# Designing a nanobody against a 4Fe-4S ferredoxin-type protein

The target was a 4Fe-4S ferredoxin-type domain-containing protein from an Anaerolineae bacterium.

Target sequence: MAKRRGLVVNLERCTGCFACEVACKQEHNLPEGEKWIHVETLGPYEVNGELAMDFVPLATDKCDFCKSRVAAGREPFCVETCPTQALALHDEEQILCLLRTGPRIQICKMGD

Starting nanobody, numbered sequentially along the chain: QVQLQESGGGLVQAGGSLRLSCTASGRSLSLYNVGWFRQAPGKDREFVAAINSSGGITDNAGSVKGRFTISRDNAKNTVYLQMNSLKPEDTAVYYCAASFFGLRPDTELWDYWGQGTQVTVSS

Backbone model:
């Protein structure tokens, strides 16, 4: 039975380095200007009198969770390349469990 | 959330073998990547081996490669560390740890930890 999967991000780990965008372009040989994952910048916010920012990778409809890599027993390239291990590809049960750990987990894309 | 418990430690002669077990309560261990770490007296906690949630990807520290094997049996809610050809320098407290994100050896990237089990290898 195939389970629905999703790409998730830990916002506390993401530094907004854009490595995921570069990896995705390389893996899928994307043309200039095309992104299947894009890092959004949120903020700045004021927190306890200081400015803070968050970075959120969001995948577009074209993202296929790197199906060829995954079929070969590897992680999506955006997951593999992330220097802070902020991204993961998980099934629904894992995602539901993960989301209950707190608000700093966000879904980048849910599959069908 | 998940609570981890190690077992299987003890005293063993050099060249011997032990199998450590990590079991979980609160949540199924099958949801998590699991790692084994160890800490000898006066040293930092160091990575030993890790296995992802499905069991398809494993990694071992160079110092134990070829001697230790990490595995999982999700039906029994258990992860194992088979330790063969044990050496006195393997003496340490062994900890299992769990995370949803990655298999890297950095201790701060692992969210849930067991209490540890002592392994002592006599010469």
């Amino acid at each position: 039975m195939a389970k629905r999967r999703g790409l998730v991000v830990n916002l506390e780990r993401c530094t907004g380095c854009f490595a995921c965008e570069v990896a995705c372009k390389q893996e899928h040989n994307l043309p200039e200007g095309e992104k299947w994952i894009h890092v959004e910048t949120l903020g700045p916010y004021e927190v306890n009198g200081e400015l803070a920012m968050d970075f959120v990778p969001l995948a577009t409809d074209k993202c296929d969770f790197c199906k060829s890599r995954v079929a070969a027993g590897r992680e999506p390239f955006c997951v593999e390349t992330c220097p802070t291990q902020a991204l993961a590809l998980h099934d629904e049960e894992q995602i539901l469990c993960l989301l209950r750990t707190g608000p700093r987990i966000q879904i980048c894309k849910m599959g069908d | 959330q998940v609570q981890l418990q190690e077992s299987g430690g003890g005293l063993v002669q050099a060249g011997g073998s032990l199998r450590l077990s990590c079991t979980a309560s609160g949540r199924s261990l099958s949801l998590y990547n699991v790692g084994w770490f160890r800490q000898a007296p006066g040293k930092d906690r160091e990575f030993v081996a890790a296995i992802n949630s499905s069991g398809g990807i494993t990694d071992n520290a160079g110092s134990v490669k070829g001697r230790f094997t990490i595995s999982r049996d999700n039906a029994k809610n258990t992860v194992y560390l088979q330790m063969n050809s044990l050496k006195p320098e393997d003496t340490a407290v062994y900890y299992c740890a769990a995370s949803f994100f990655g298999l890297r050896p950095d201790t701060e990237l692992w969210d849930y930890w067991g209490q540890g089990t002592q392994v002592t290898v006599s010469s």

All structures and effects on binding described here were computed predictions, and none was measured.

## CDR3 and CDR2 at the target surface

The first variant made the edit R104→N in CDR3 of the starting design, which served as the current lead. R104 lay against target P83 and Q85, hydrogen-bonded to the backbone of target C82 and P83, and used its own backbone to bond with Q85. The edit was predicted to weaken binding. The nanobody could no longer be placed reliably, so the new contacts were unknown. Asparagine was probably too short to reach the carbonyl oxygens that arginine could.

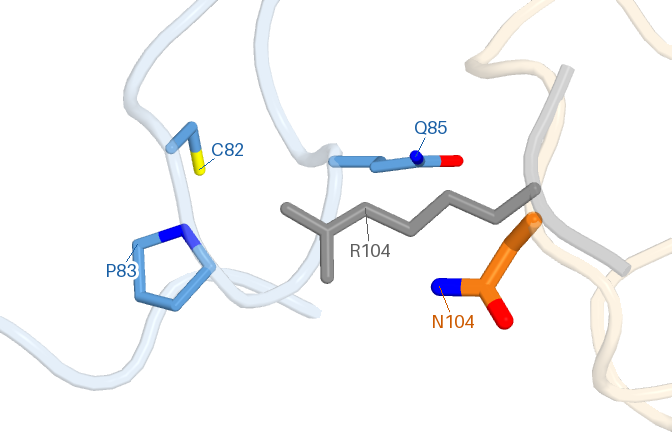
R104→N beside target C82, P83 and Q85, with the old side chain in gray, the new one in orange and target residues in blue. Dashes in these pictures mark polar contacts in a single prediction; the text follows the consensus of the predictions, so the two can differ.

Next came S53→L/F100→S. In CDR2, S53 hydrogen-bonded to target Q94. In CDR3, F100 rested against target H90, Q94, C97 and L98 and made a backbone hydrogen bond to H90. Together the edits were predicted to weaken binding, again leaving the binding geometry uncertain. Losing either a hydroxyl or an aromatic ring could have been responsible.

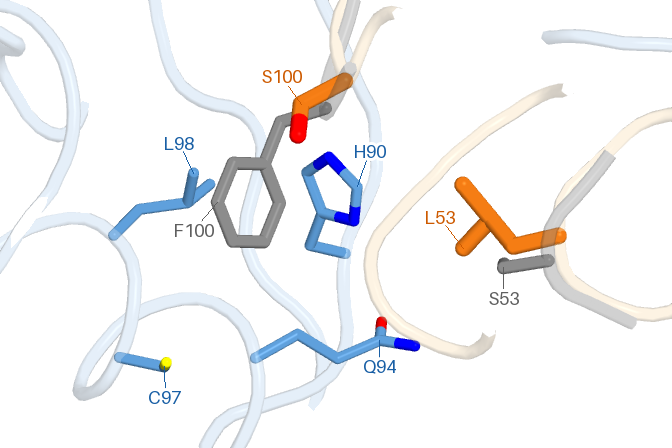
S53→L/F100→S with target H90, Q94, C97 and L98.

F101→W changed a CDR3 residue nestled among target V8, V9, N10, A86, L87, A88, L98 and I105, with a backbone hydrogen bond to target R13. This variant was predicted to strengthen binding and became the current lead. Tryptophan kept those neighbors and also lay against R13 and Q85, while its backbone bond switched to Q85. Elsewhere, binder D111 gained a salt bridge with target R13. The larger ring likely filled this mostly nonpolar pocket more completely.

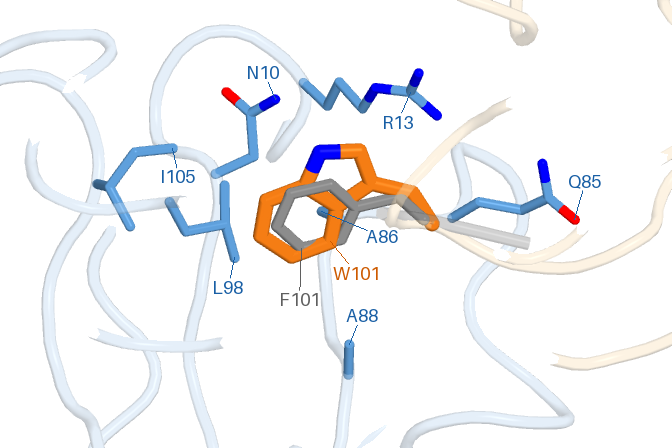
F101→W among target N10, R13, Q85, A86, A88, L98 and I105.

S99→T/L109→F altered two more CDR3 positions. S99 only grazed target R13, while L109 made a backbone hydrogen bond to R13 and leaned on target Q85. The pair was predicted to strengthen binding, and both edits were carried forward. T99 remained peripheral, whereas F109 kept leucine's contacts and added target T84. Binder R104 lost a hydrogen bond it had been making to the backbone of target E80. Broader coverage by the ring was a plausible explanation, but neither edit was tested alone.

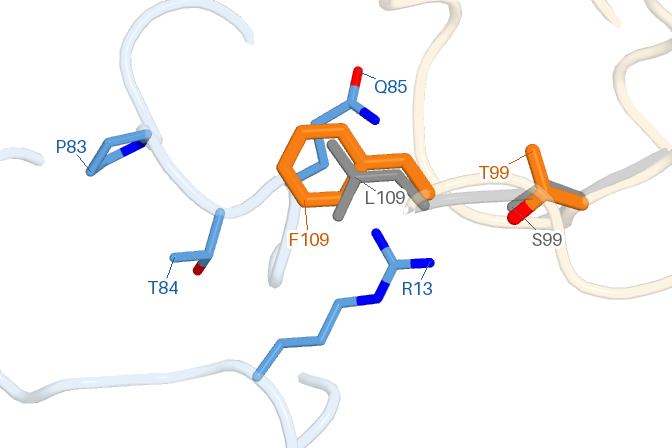
S99→T/L109→F near target R13, P83, T84 and Q85.

## The helix around target Q94 and the neighboring loop

In CDR1, L31→I replaced a leucine that sat against target E93, Q94 and C97 and hydrogen-bonded to Q94 through its backbone. Binding was predicted to weaken. Isoleucine kept the bond and the contacts with Q94 and C97, but no longer touched E93. Although the two residues are equal in size, isoleucine branches closer to the backbone, which may have suited this helix surface less well.

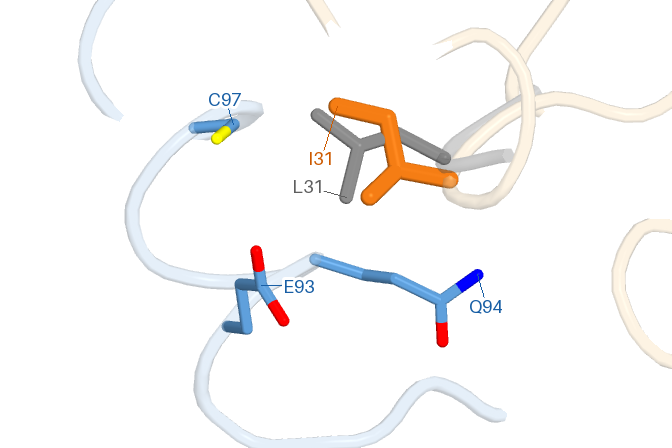
L31→I against target E93, Q94 and C97.

S53→T added a methyl group to the serine that hydrogen-bonded to target Q94. The change was predicted to weaken binding. Threonine still had a hydroxyl, yet it lost the bond and only brushed Q94. The site may have had little room for anything larger than serine.

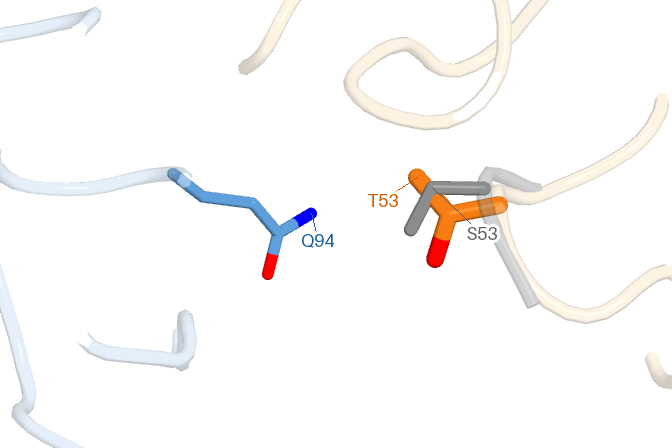
S53→T beside target Q94.

L103→V/R104→S shortened two adjacent CDR3 residues. Both made backbone hydrogen bonds to target Q85, and R104 also lay along P83 and Q85 and bonded to the P83 backbone. This variant was predicted to weaken binding greatly. V103 hardly reached Q85, S104 touched it without hydrogen bonding, and binder W101 lost its own backbone bond to Q85. Given the result with R104→N, removing arginine probably contributed, though valine's share was unknown. Side-chain edits could evidently disturb backbone bonds along the loop.

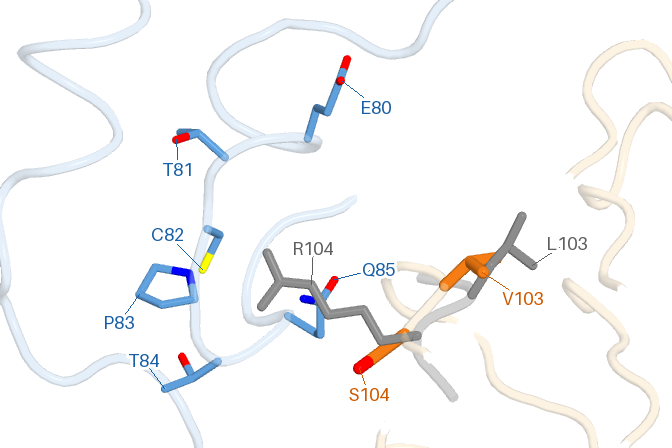
L103→V/R104→S along the target segment from E80 to Q85.

R27→H/F100→Y combined edits in CDR1 and CDR3. Binder R27 touched target C97 and sat near the like charge of target R100. Binder F100 contacted target H90, C97 and L98, with its backbone bond to H90. The combination was predicted to weaken binding. H27 made no lasting contact, and Y100 kept H90 and L98 but lost C97. Any relief of charge repulsion was apparently outweighed by poorer coverage of the helix, although the two edits could not be separated.

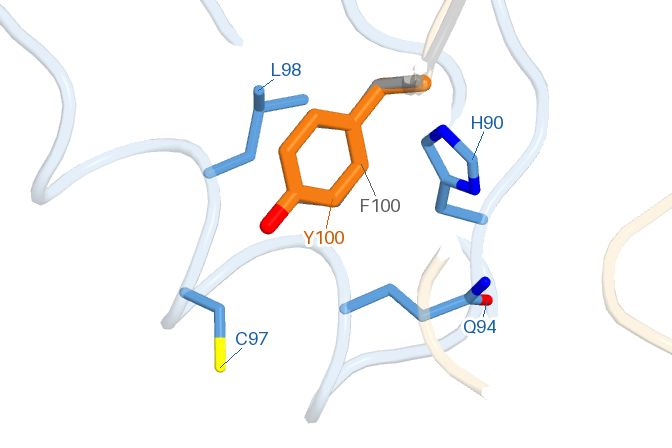
F100→Y with target H90, Q94, C97 and L98.

S53→E put a longer, charged side chain in place of the serine bonded to target Q94. It was predicted to weaken binding. Glutamate made only glancing contact with target L89, H90 and Q94, and the hydrogen bond disappeared. It probably extended past the spot where serine's hydroxyl had fitted, without finding a partner for its charge.

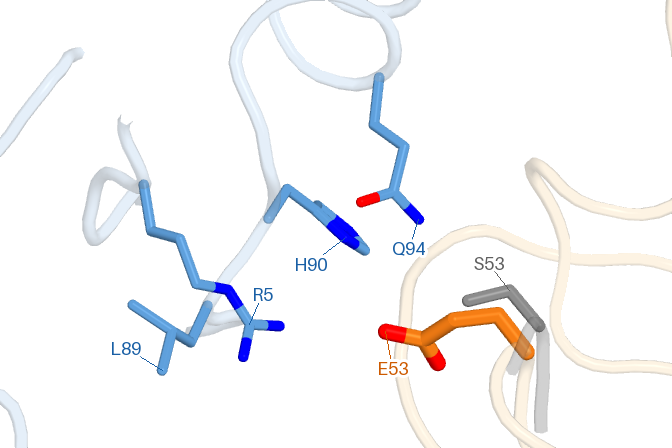
S53→E near target R5, L89, H90 and Q94.

## The CDR3 stretch beside target Q85

G102→L introduced a side chain where binder glycine had only skimmed target Q85. The edit was predicted to weaken binding sharply, and no dependable arrangement of the complex emerged. Glycine can fit tight spaces and adopt backbone angles unfavorable to other residues, so a position with almost no contacts may still have shaped the loop.

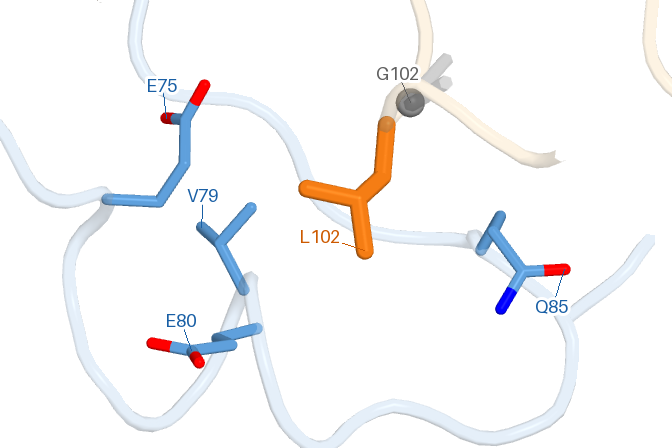
G102→L near target E75, V79, E80 and Q85.

G102→K/L103→N changed the same glycine together with its neighbor, whose backbone hydrogen-bonded to target Q85. Binding was predicted to weaken by a large margin. K102 formed a salt bridge with target E75 and touched E80 and Q85, but N103 had no persistent contact. Binder F100 stopped resting against target H90, W101 lost its backbone bond to Q85, and R104 lost its bond to the P83 backbone. The new salt bridge seemed unable to compensate for a disturbed loop, to which either edit could have contributed.

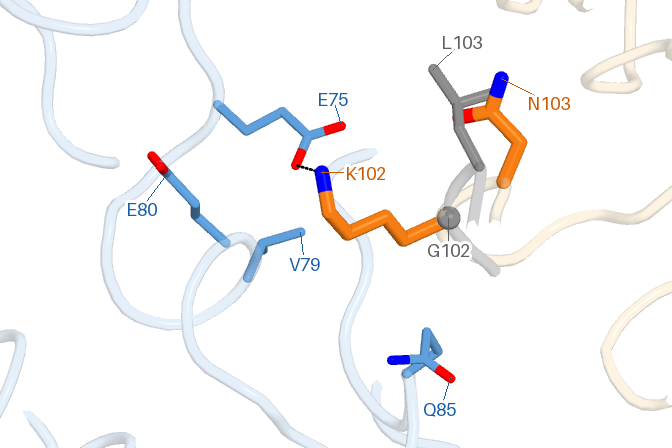
G102→K/L103→N with target E75, V79, E80 and Q85.

L103→T edited that leucine alone, a residue whose contact was its backbone bond to target Q85. It was predicted to strengthen binding, and the variant became the current lead. T103 kept the bond, and binder R104 regained its hydrogen bond to the backbone of target E80. Threonine added no contact of its own, so any benefit was probably indirect, perhaps through a loop shape that positioned the arginine better.

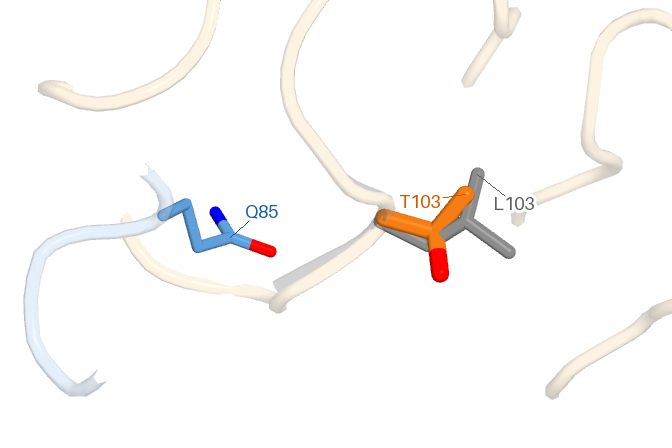
L103→T beside target Q85.

W101→F restored the original phenylalanine where tryptophan occupied the pocket between target V8–N10, Q85–A88, R13, L98 and I105, with a backbone bond to Q85. The reversal was predicted to weaken binding. Phenylalanine made backbone bonds to both R13 and Q85, but its packing no longer extended to V9, R13, Q85 or I105. Binder I57 also lost contact with target R74. Both directions of this swap thus suggested that filling the pocket mattered.

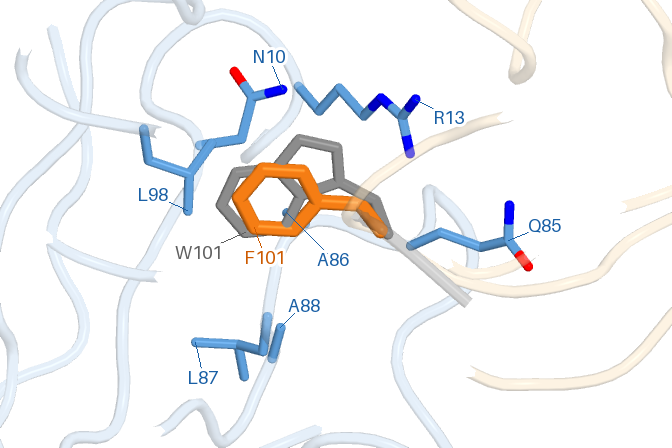
W101→F among target N10, R13, Q85, A86, L87, A88 and L98.

G102→P exchanged the glycine at the edge of target Q85 for the most constrained amino acid. This was predicted to weaken binding severely. Proline pressed against Q85, but the flanking binder residues W101 and T103 both lost their backbone bonds to it, and F100 lost its packing against target H90. As with leucine and lysine, the likely problem was that the loop needed glycine's small size or backbone freedom.

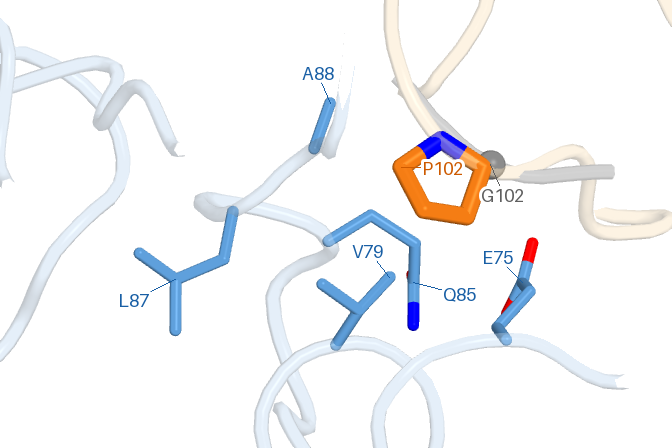
G102→P near target E75, V79, Q85, L87 and A88.

## Contacts with target H90, Q94 and R13

F100→T removed the ring that covered target H90, Q94, C97 and L98, at a position whose backbone bonded to H90. A large weakening of binding was predicted. Threonine preserved the backbone bond but packed only against L98. Binder L31 also lost its contacts with target E93 and C97 and its backbone bond to Q94. The ring therefore appeared both to cover the helix and to help seat CDR1 against it.

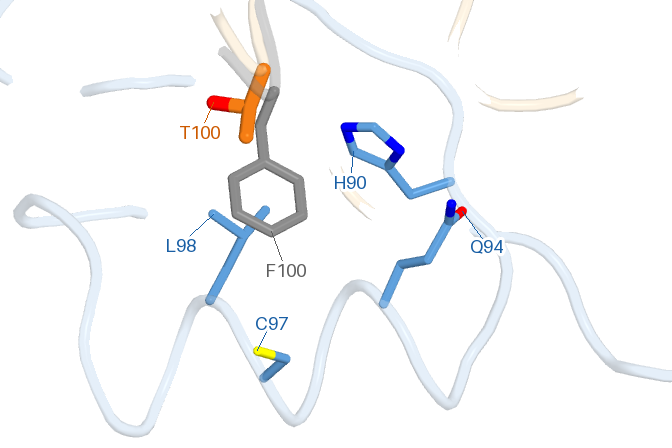
F100→T with target H90, Q94, C97 and L98.

G102→L/D111→S replaced the glycine next to target Q85 and the aspartate that formed a salt bridge with target R13. The variant was predicted to weaken binding drastically, and its position on the target could not be established. G102→L alone had already behaved this way, so the result said little about the value of the salt bridge.

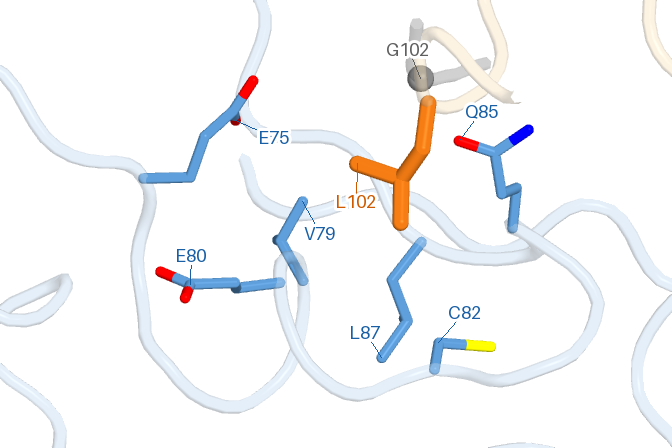
G102→L, with the variant overlaid on the earlier design's pose, near target E75, V79, E80, C82, Q85 and L87.

L31→I was tried again, now in a lead containing T103. The leucine still touched target E93, Q94 and C97 and made its backbone bond to Q94. This time the edit was predicted to weaken binding greatly. Isoleucine retained all of those interactions, so the contacts did not explain the loss. The missing E93 contact seen earlier could not have been the whole explanation for the preference for leucine.

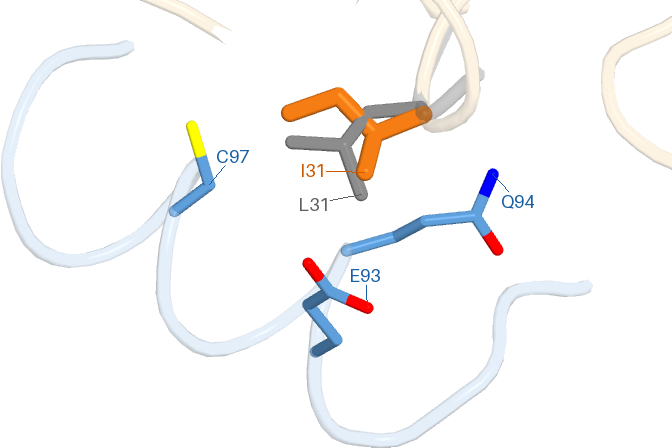
L31→I against target E93, Q94 and C97.

S53→H placed an imidazole ring where serine hydrogen-bonded to target Q94. It was predicted to weaken binding substantially. Histidine kept a hydrogen bond to Q94 and also lay against it, so lost contacts could not account for the outcome. Every replacement tried here was larger than serine, which suggested that size mattered beyond the ability to form the bond.

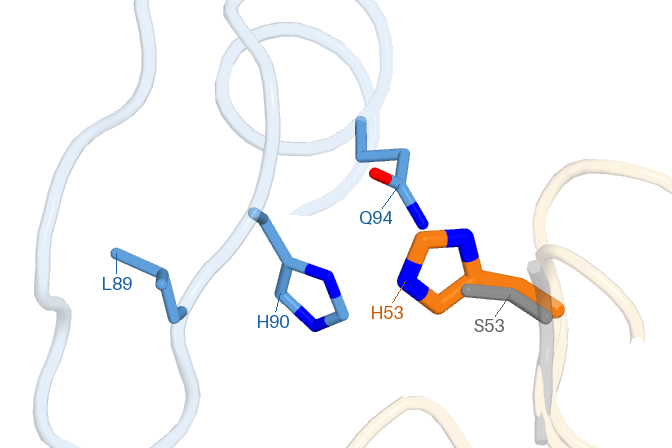
S53→H near target L89, H90 and Q94.

## The whole interface

The best design overall carried S99→T/F101→W/L103→T/L109→F, all in CDR3. It was predicted to bind far more strongly than the starting nanobody, and its interface was modelled with confidence.

Final sequence: QVQLQESGGGLVQAGGSLRLSCTASGRSLSLYNVGWFRQAPGKDREFVAAINSSGGITDNAGSVKGRFTISRDNAKNTVYLQMNSLKPEDTAVYYCAATFWGTRPDTEFWDYWGQGTQVTVSS

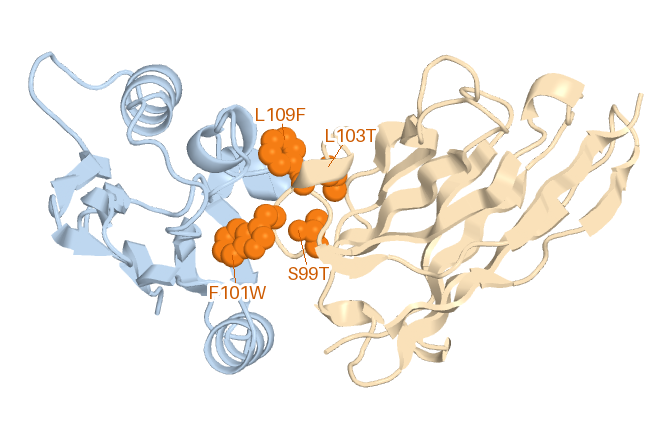
The final complex, with the target in pale blue, the nanobody in pale orange and the side chains that differ from the start as orange spheres.

The predictions favored an interface built around two adjacent aromatic residues on the binder. Tryptophan at 101 filled the pocket formed by target V8–N10, A86–A88, L98 and I105, while phenylalanine at 100 covered target H90, Q94, C97 and L98. Along the same target helix, they favored leucine at binder position 31 and a small hydrogen-bonding serine at 53, with R27 contacting target C97 and T101.

Around target Q85, they favored glycine at binder position 102, threonine at 103 and a long arginine at 104 that reached the backbone of target E80, C82 and P83. This arrangement preserved the loop's backbone bonds to Q85. Binder F109 against target T84 and Q85, T99 near R13, and D111 paired with R13 belonged to the favored design, although their individual contributions were not isolated.

The changes to avoid, by these predictions, were any side chain at binder position 102, smaller residues at 100, 101 or 104, larger ones at 53, and isoleucine at 31. A new contact, even a salt bridge, was not favored when it came at the expense of CDR3's existing fit.